# A nanobody against BrnT, side chain by side chain

A phenylalanine sits second from the end of the target chain, its aromatic ring projecting from a helix rich in tyrosines and lysines. The target is a bacterial BrnT family toxin, and this helix and its neighboring loops form the site our nanobody faces. Every structure and binding outcome here is predicted by computer, and none comes from an experiment.

Target sequence: MATWDEAKRRRNIKDHGLDFAGCEAIWDNFTITREDIRHAYGEKRLVTFGILEGDAVVMVHTERRAGPHIISLRKAEKHEARYYFKVAKDYFK

Starting nanobody: QLQLVESGGGLVQAGGSMRLSCAASRNIRNYVMGWHRQAPGKQRELVAKIWVEVLIYADSVKGRFTISRDNTKNTVYLQMNSLKVEDTAVYYCAAFRISTKSEYWGQGTQVTVSS

Backbone model:
């Protein structure tokens, strides 16, 4: 079950136009998850590329006992979407 | 729950073109949509599929067939060019939902390519 900080959820809607509520649907489709090397300490942060509502998105989260803890969610940039769909094409072949 | 209706099939001369349409009863945005075909005495085979921006084609149709979709019309298309007698088959529209592993199939439309 996904969790988040409610203040971060509201900020993410303001900044990115995407709500953390319902984001677990990202795992209903093909995902690519990598460790976020830009985050040097604390809980390990993960970056997940996936699909929400037909759009490529990028989610930053941590793994906690109850499930993923969501930190941010945004639409993929053009180069990120190209990367995601290239890998997905090989996966779906 | 999801209903698929194919149209556009018929008789065409070898070397000709034909466009198939598949109208879906619901939004298709979250489905892997595809075209399959079955010739007499053969197993049904994949022709093309589309998932978001990913397009996959059978080797036998690459360069000749193009799958596309219009999410606002809940419709998928198969443009078939440079048709060969070997393309003669019943063409089926299919939808697959990854999250539920549900499959949905149309009733098929006959395509006959004459030499």
């Amino acid at each position: 079950m996904a969790t988040w900080d409610e203040a971060k959820r509201r900020r993410n809607i303001k900044d990115h136009g995407l709500d953390f509520a319902g984001c677990e649907a990202i795992w209903d489709n093909f995902t690519i998850t990598r460790e976020d090397i830009r985050h040097a300490y604390g809980e390990k942060r993960l970056v997940t590329f996936g699909i929400l509502e037909g759009d490529a998105v990028v989610m930053v989260h941590t793994e906690r006992r109850a499930g993923p803890h969501i930190i941010s969610l945004r639409k993929a940039e053009k180069h990120e979407a190209r990367y995601y769909f290239k890998v997905a094409k090989d996966y779906f072949k | 729950q999801l209903q698929l209706v194919e149209s556009g099939g018929g008789l065409v001369q070898a070397g000709g073109s034909m466009r198939l349409s598949c109208a879906a009863s619901r939004n298709i945005r979250n489905y892997v949509m595809g075209w399959h075909r079955q010739a007499p005495g053969k197993q049904r085979e994949l022709v093309a599929k589309i998932w978001v921006e990913v397009l996959i084609y059978a080797d036998s149709v690459k360069g000749r067939f193009t799958i596309s979709r219009d999410n606002t019309k809940n419709t998928v298309y198969l443009q078939m060019n440079s048709l060969k007698v070997e393309d003669t088959a019943v063409y089926y529209c299919a939808a697959f939902r990854i999250s539920t592993k549900s499959e949905y199939w149309g009733q098929g439309t006959q395509v006959t390519v004459s030499s």

Residues are numbered sequentially along each chain, without an antibody numbering scheme. Each variant is built on and compared with the template, meaning the best design so far.

## CDR3 and CDR2 at the aromatic patch

Problem: What does I98L do in the binder's CDR3 loop?

Solution: It is predicted to strengthen binding, and this variant becomes the template. Ile98 rests against the target's Phe92, while leucine also reaches target Asn29. Moving the side chain's branch outward may improve the fit, although binder Arg29 loses its hydrogen bond to the backbone of target Glu53 and its contact with Gly54.

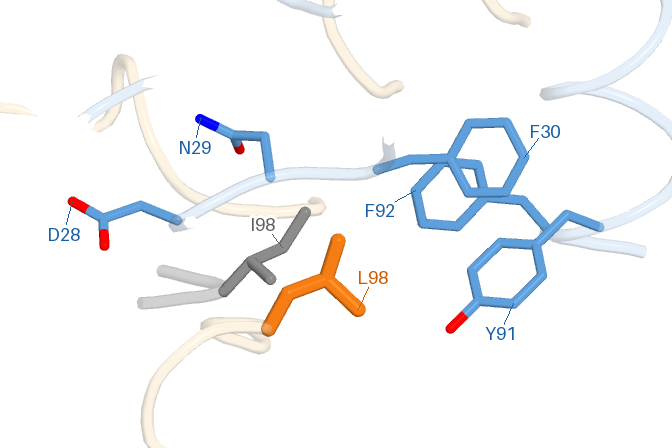
I98L near target Asn29 and Phe92, with the old side chain in gray, the new one in orange and target residues in blue. In every panel, a dashed line is a polar contact in that particular model; the text follows the consensus of the predictions, so the two can differ.

Problem: How does W51G, in CDR2, fare?

Solution: Predicted binding weakens sharply, so Trp51 stays. Its indole lies against the target's Asn29, Phe30, Ile51, Tyr84 and Phe92. Glycine presumably leaves that largely hydrophobic space empty, and the variant cannot be placed reliably on the target.

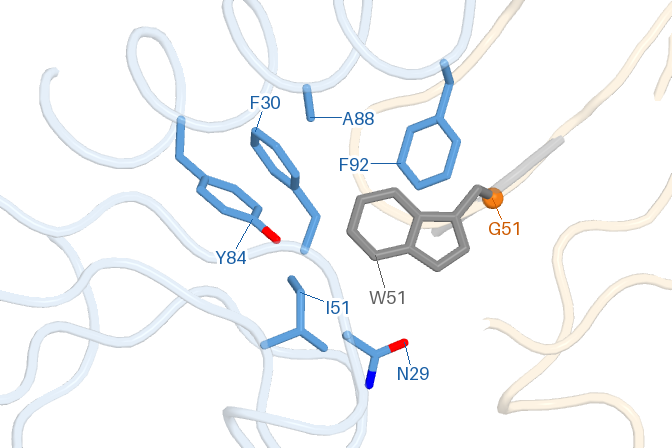
W51G laid onto the template's pose, among target Asn29, Phe30, Ile51, Tyr84 and Phe92.

Problem: What happens when E53Q removes a charge from CDR2?

Solution: The mutation is predicted to strengthen binding and is carried forward. Both side chains touch target Phe85, but a neutral amide probably sits beside that ring more comfortably than a carboxylate. Binder Leu98 also shifts from target Phe92 to Tyr91.

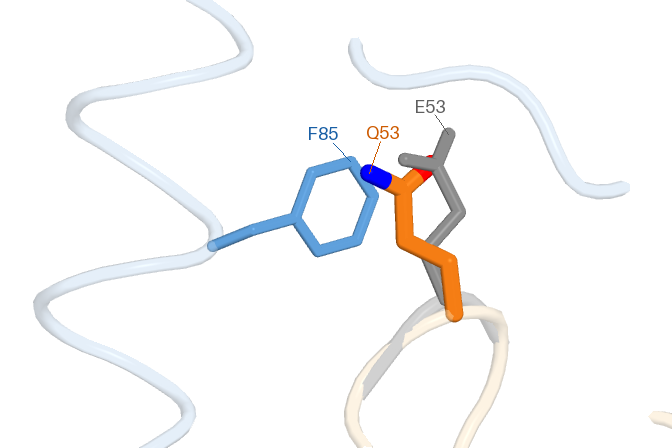
E53Q beside target Phe85.

Problem: And when R97G removes a charge from CDR3?

Solution: Binding is predicted to weaken, and the template keeps Arg97. The arginine only grazes target Asp28, and glycine makes no lasting contact. The cost may come from a looser loop: binder Leu98 trades the target's Phe30 and Tyr91 for Phe92, which binder Ile56 no longer touches.

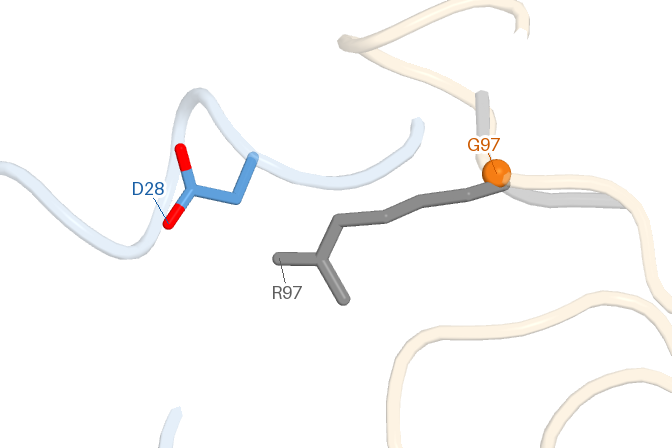
R97G near target Asp28.

## CDR2 along the helix

Problem: What comes of pairing Q53L with I56W in CDR2?

Solution: The pair is predicted to weaken binding greatly and is dropped. In the template, Gln53 meets target Phe85, and Ile56 lies against target Lys89, Phe92 and Lys93. The variant has no dependable binding mode, and this comparison alone cannot separate the two mutations.

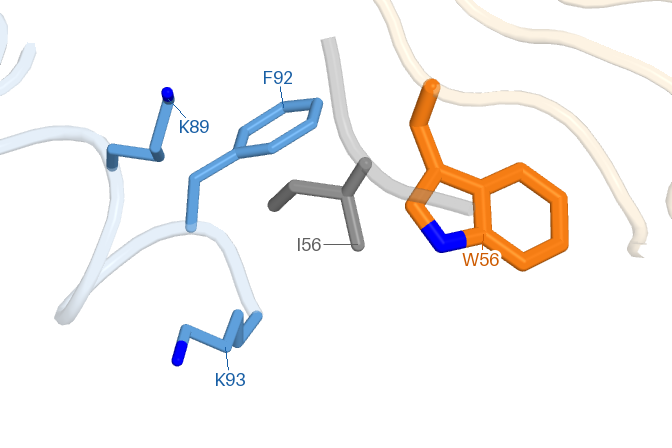
I56W from the paired variant, with target Lys89, Phe92 and Lys93.

Problem: What about W51V, which puts a small hydrophobic side chain in CDR2?

Solution: Modelled binding is far weaker, so the template stands. Trp51 spans from the target's Asn29 and Phe30 to the helix at Tyr84, Phe85, Ala88 and Phe92. Valine yields no convincing complex, probably because it is too short to bridge them.

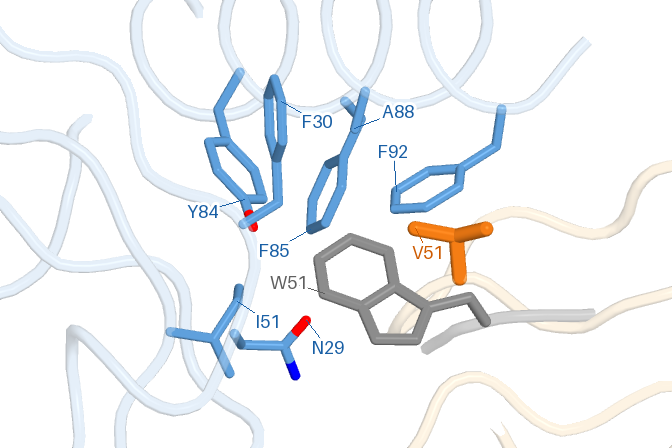
W51V among target Asn29, Phe30, Ile51, Tyr84, Phe85, Ala88 and Phe92.

Problem: How does I56W behave on its own?

Solution: It is predicted to weaken binding severely, and Ile56 remains. The binder no longer settles into a clear position, suggesting that an indole cannot fit where isoleucine meets target Lys89, Phe92 and Lys93. This mutation could account for the earlier pair's result, leaving the effect of Q53L unknown.

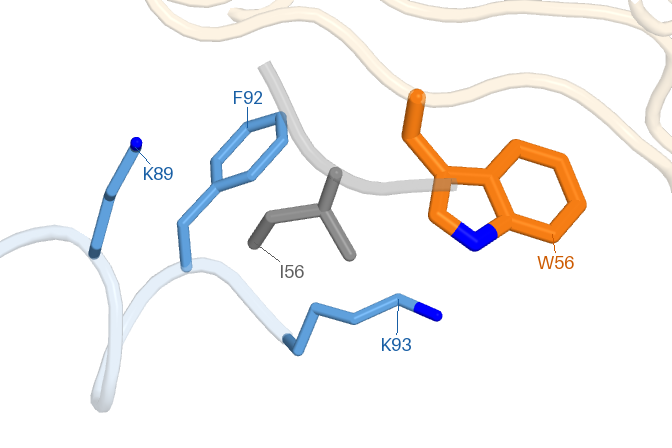
I56W beside target Lys89, Phe92 and Lys93.

Problem: What follows from N30S in CDR1 together with V54L in CDR2?

Solution: Much weaker binding is predicted, and neither is kept. Binder Asn30 hydrogen-bonds to target Asn29, while binder Val54 sits against the helix at Phe85 and Lys89. Serine may fall short or leucine may crowd the helix, but with no trustworthy pose the cause stays open.

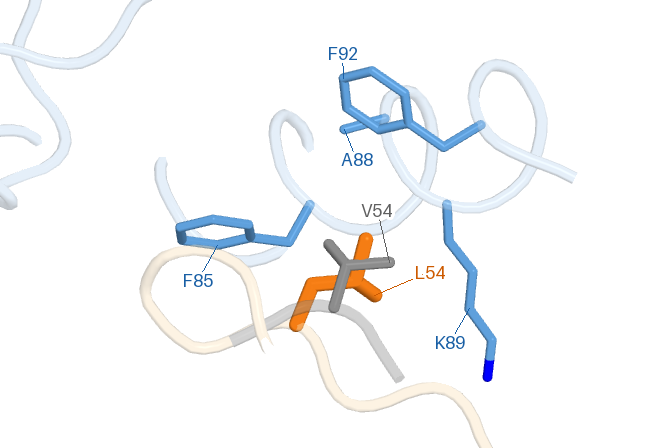
V54L near target Phe85, Ala88, Lys89 and Phe92.

## The flanks of the aromatic patch

Problem: What does an aromatic ring do in CDR3, through L98F?

Solution: It weakens predicted binding, so Leu98 stays. Phenylalanine keeps leucine's contacts with target Asn29, Phe30 and Tyr91 and adds Phe92, but binder Ile56 loses target Lys89. The ring may gain local packing at the expense of CDR2's fit.

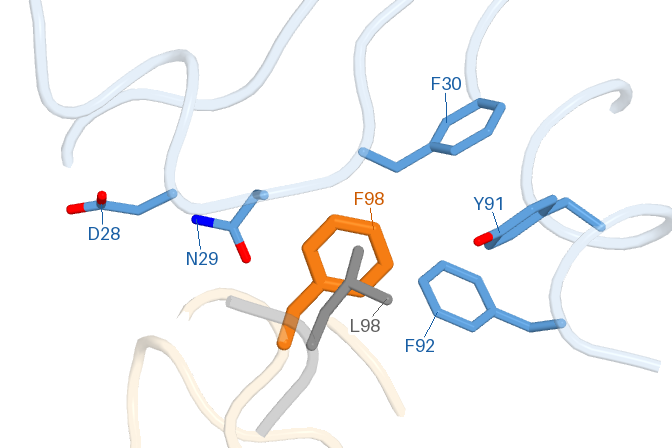
L98F with target Asn29, Phe30, Tyr91 and Phe92.

Problem: How does CDR2 respond to one more carbon, with V52I?

Solution: Binding is expected to weaken, and the mutation is set aside. Either side chain touches target Ile51 and Phe85, yet binder Val54 now loses Phe85 and binder Ile56 loses Lys89. The extra bulk plausibly nudges the loop off the helix.

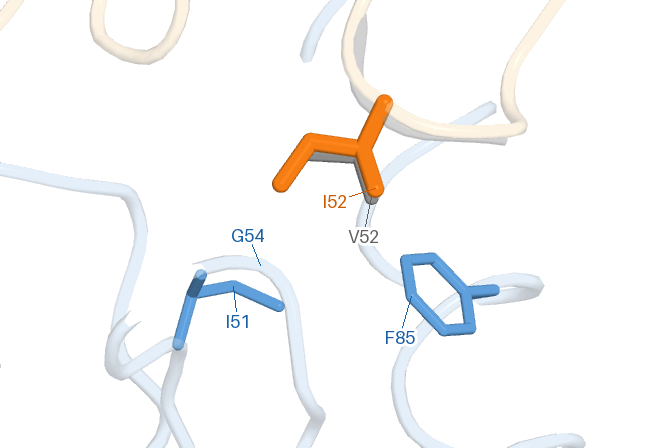
V52I beside target Ile51, Gly54 and Phe85.

Problem: What is the effect of combining L98I and S99K in CDR3?

Solution: Together they are predicted to strengthen binding, giving a new template. Position 98 returns to isoleucine, keeping target Asn29 and exchanging Phe30 and Tyr91 for Phe92. Binder Lys99 touches target Asp28, as serine does, and adds a salt bridge to it. That charge pairing is a plausible explanation, though S99K is not tested alone.

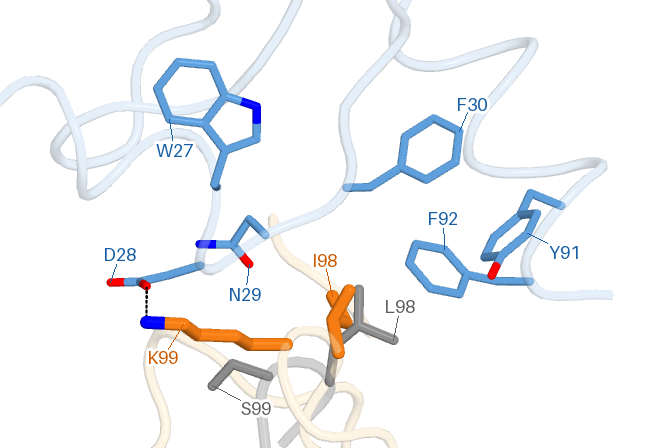
L98I and S99K near target Asp28, Asn29, Phe30, Tyr91 and Phe92.

## The CDR2 face and neighboring CDR1

Problem: Where do K49L and W51F, both in CDR2, leave the design?

Solution: Computed binding weakens drastically, and both are discarded. Binder Lys49 donates a hydrogen bond to the backbone of target Phe92, and binder Trp51 now donates one to target Asn29 alongside its packing. Neither replacement side chain can do so, which may be why no reliable complex emerges.

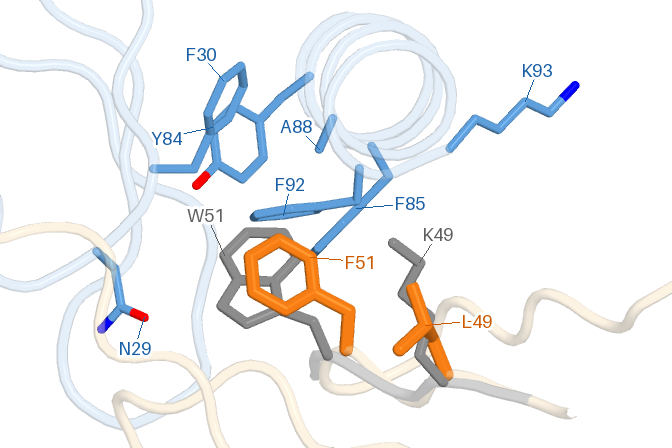
K49L and W51F laid onto the template's pose, near target Asn29, Tyr84, Phe92 and Lys93.

Problem: What does a charge reversal in CDR1, R29E, bring?

Solution: Predicted binding is essentially unchanged, and the template keeps Arg29. Neither side chain holds a steady contact with the target, so the charge probably matters little here.

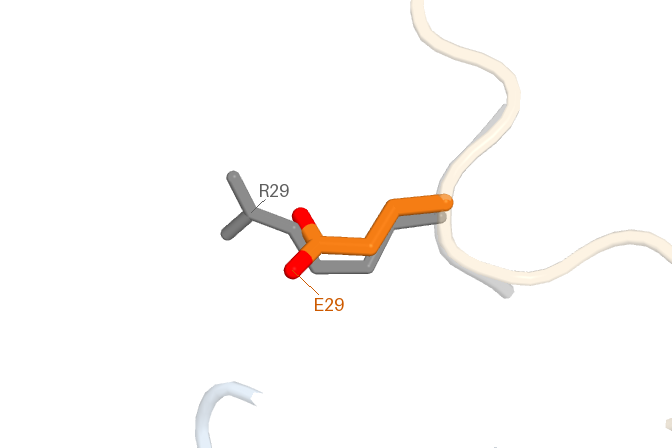
R29E, with no target residue close enough to draw.

Problem: How do K49M and Q53W work together in CDR2?

Solution: They are predicted to weaken binding by a wide margin and are not adopted. Methionine cannot make lysine's hydrogen bond to the backbone of target Phe92, and tryptophan may be too large for glutamine's place against target Phe85. Either could explain why the binder's position becomes uncertain.

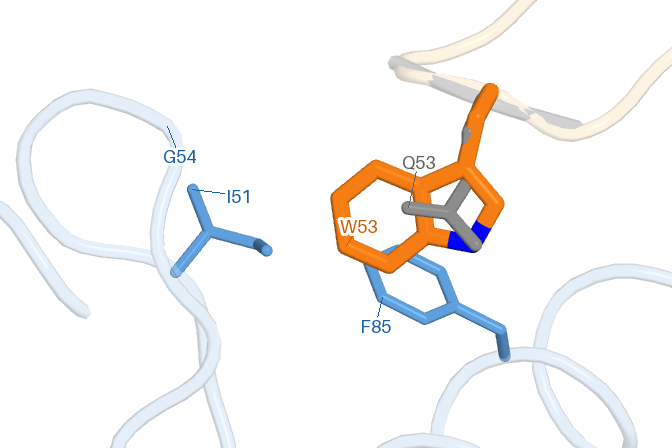
Q53W laid onto the template's pose, beside target Ile51, Gly54 and Phe85.

Problem: What happens with L55F, also in CDR2?

Solution: Modelled binding stays about level, so the template is retained. Leucine and phenylalanine both merely brush target Lys89, apparently giving the ring little to gain or disturb.

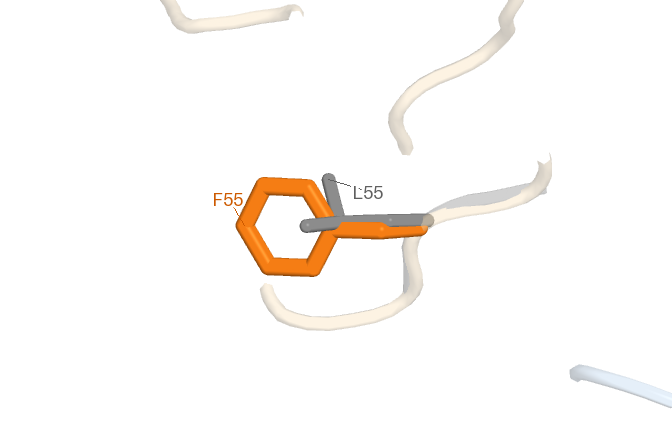
L55F, with no target residue within drawing distance.

Problem: What results from trimming CDR2 with W51S and V54A?

Solution: The variant is predicted to bind far more weakly and is left behind. It gives up the broad packing of binder Trp51 and shortens the valine that meets target Phe85 and Lys89, and no credible pose remains. Earlier variants make the tryptophan a likely cause, but alanine's share is unknown.

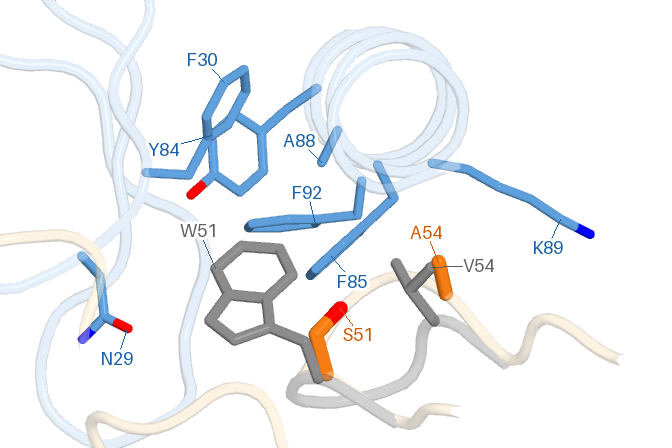
W51S and V54A laid onto the template's pose, near target Asn29, Phe85, Lys89 and Phe92.

## Around the rim

Problem: How does N30D, in CDR1, compare?

Solution: It leaves predicted binding much the same and is not carried forward. Aspartate resembles asparagine in shape and preserves the hydrogen bond to target Asn29. Binder Arg29 picks up a contact with target Glu53, without evident benefit.

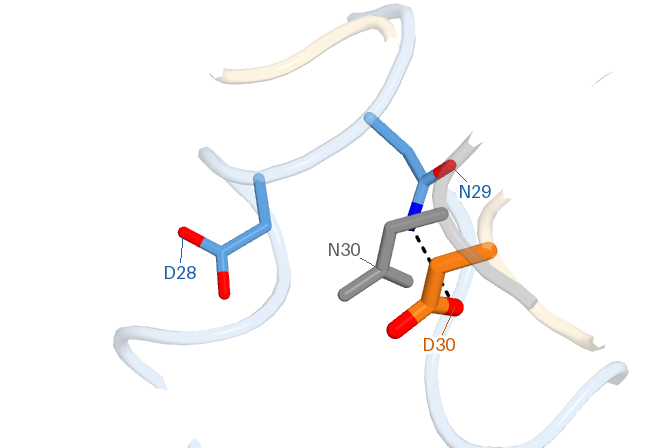
N30D beside target Asp28 and Asn29.

Problem: What if L55F in CDR2 is joined by E103T in CDR3?

Solution: This pair is predicted to strengthen binding, and both enter the template. Binder residue 55 still only skims target Lys89, and residue 103 has no stable target contact before or after. Since L55F alone changes little, the gain seems to need E103T, by itself or in combination. The contacts do not explain it.

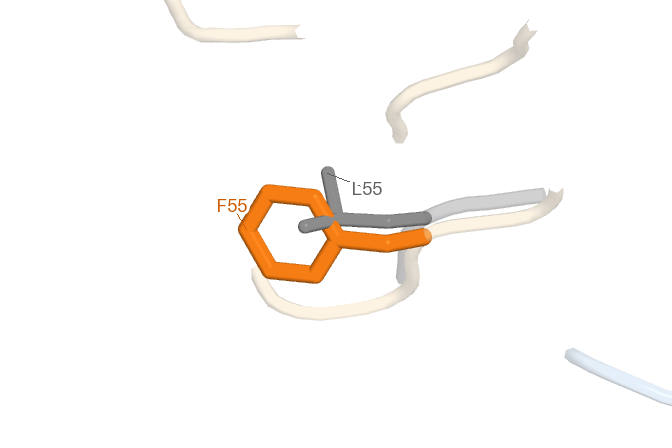
L55F from the paired variant, with no target residue near enough to show.

Problem: What does proline do in CDR1, through N30P?

Solution: The mutation is predicted to weaken binding, so binder Asn30 stays. Its hydrogen bond to target Asn29 gives way to a glancing touch. Since aspartate keeps that bond and is tolerated, its loss is a likely cause, though proline may also reshape the loop.

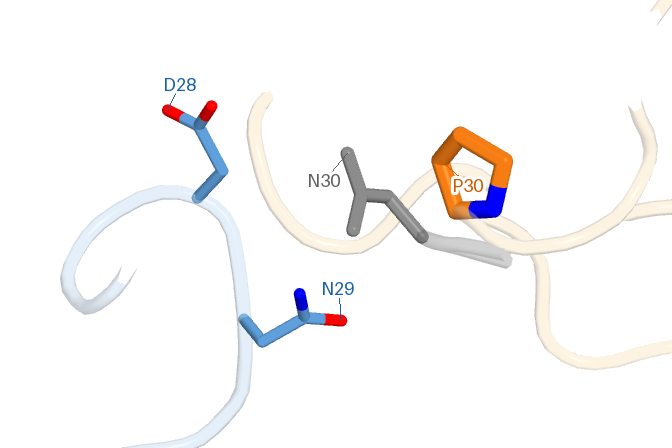
N30P beside target Asp28 and Asn29.

## The whole interface

The best design in the series carries E53Q, L55F, S99K and E103T, with position 98 back at its starting isoleucine. It is predicted to bind far more strongly than the start, and confidence in its modelled interface is moderate.

Final nanobody: QLQLVESGGGLVQAGGSMRLSCAASRNIRNYVMGWHRQAPGKQRELVAKIWVQVFIYADSVKGRFTISRDNTKNTVYLQMNSLKVEDTAVYYCAAFRIKTKSTYWGQGTQVTVSS

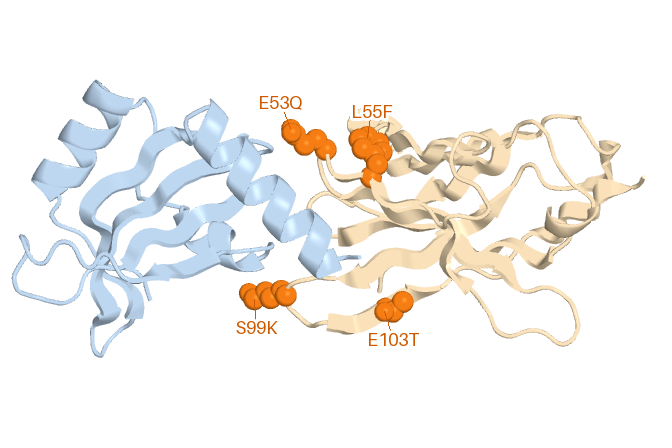
The final complex, with the target in pale blue, the binder in pale orange and side chains that differ from the start as orange spheres.

The predictions favor a binder built around Trp51, whose indole hydrogen-bonds to target Asn29 and fills the space among the target's Phe30, Ile51, Tyr84, Phe85, Ala88 and Phe92. Along the helix, they favor compact hydrophobic side chains at binder positions 52 and 56, and neutral glutamine over glutamate at 53. Binder Val54 adds packing and Lys49 bonds to the backbone of target Phe92, although neither is tested alone.

Around that core, the predictions favor asparagine or aspartate at binder position 30 to partner target Asn29. In CDR3, they prefer arginine to glycine at 97, an aliphatic side chain at 98, and Ile98 paired with a Lys99 that reaches target Asp28. The binder's Phe55 and Thr103 are favored together, for unclear reasons. The changes to avoid, on these predictions, are shrinking Trp51, adding bulk at binder positions 52, 56 or 98, and placing proline at 30.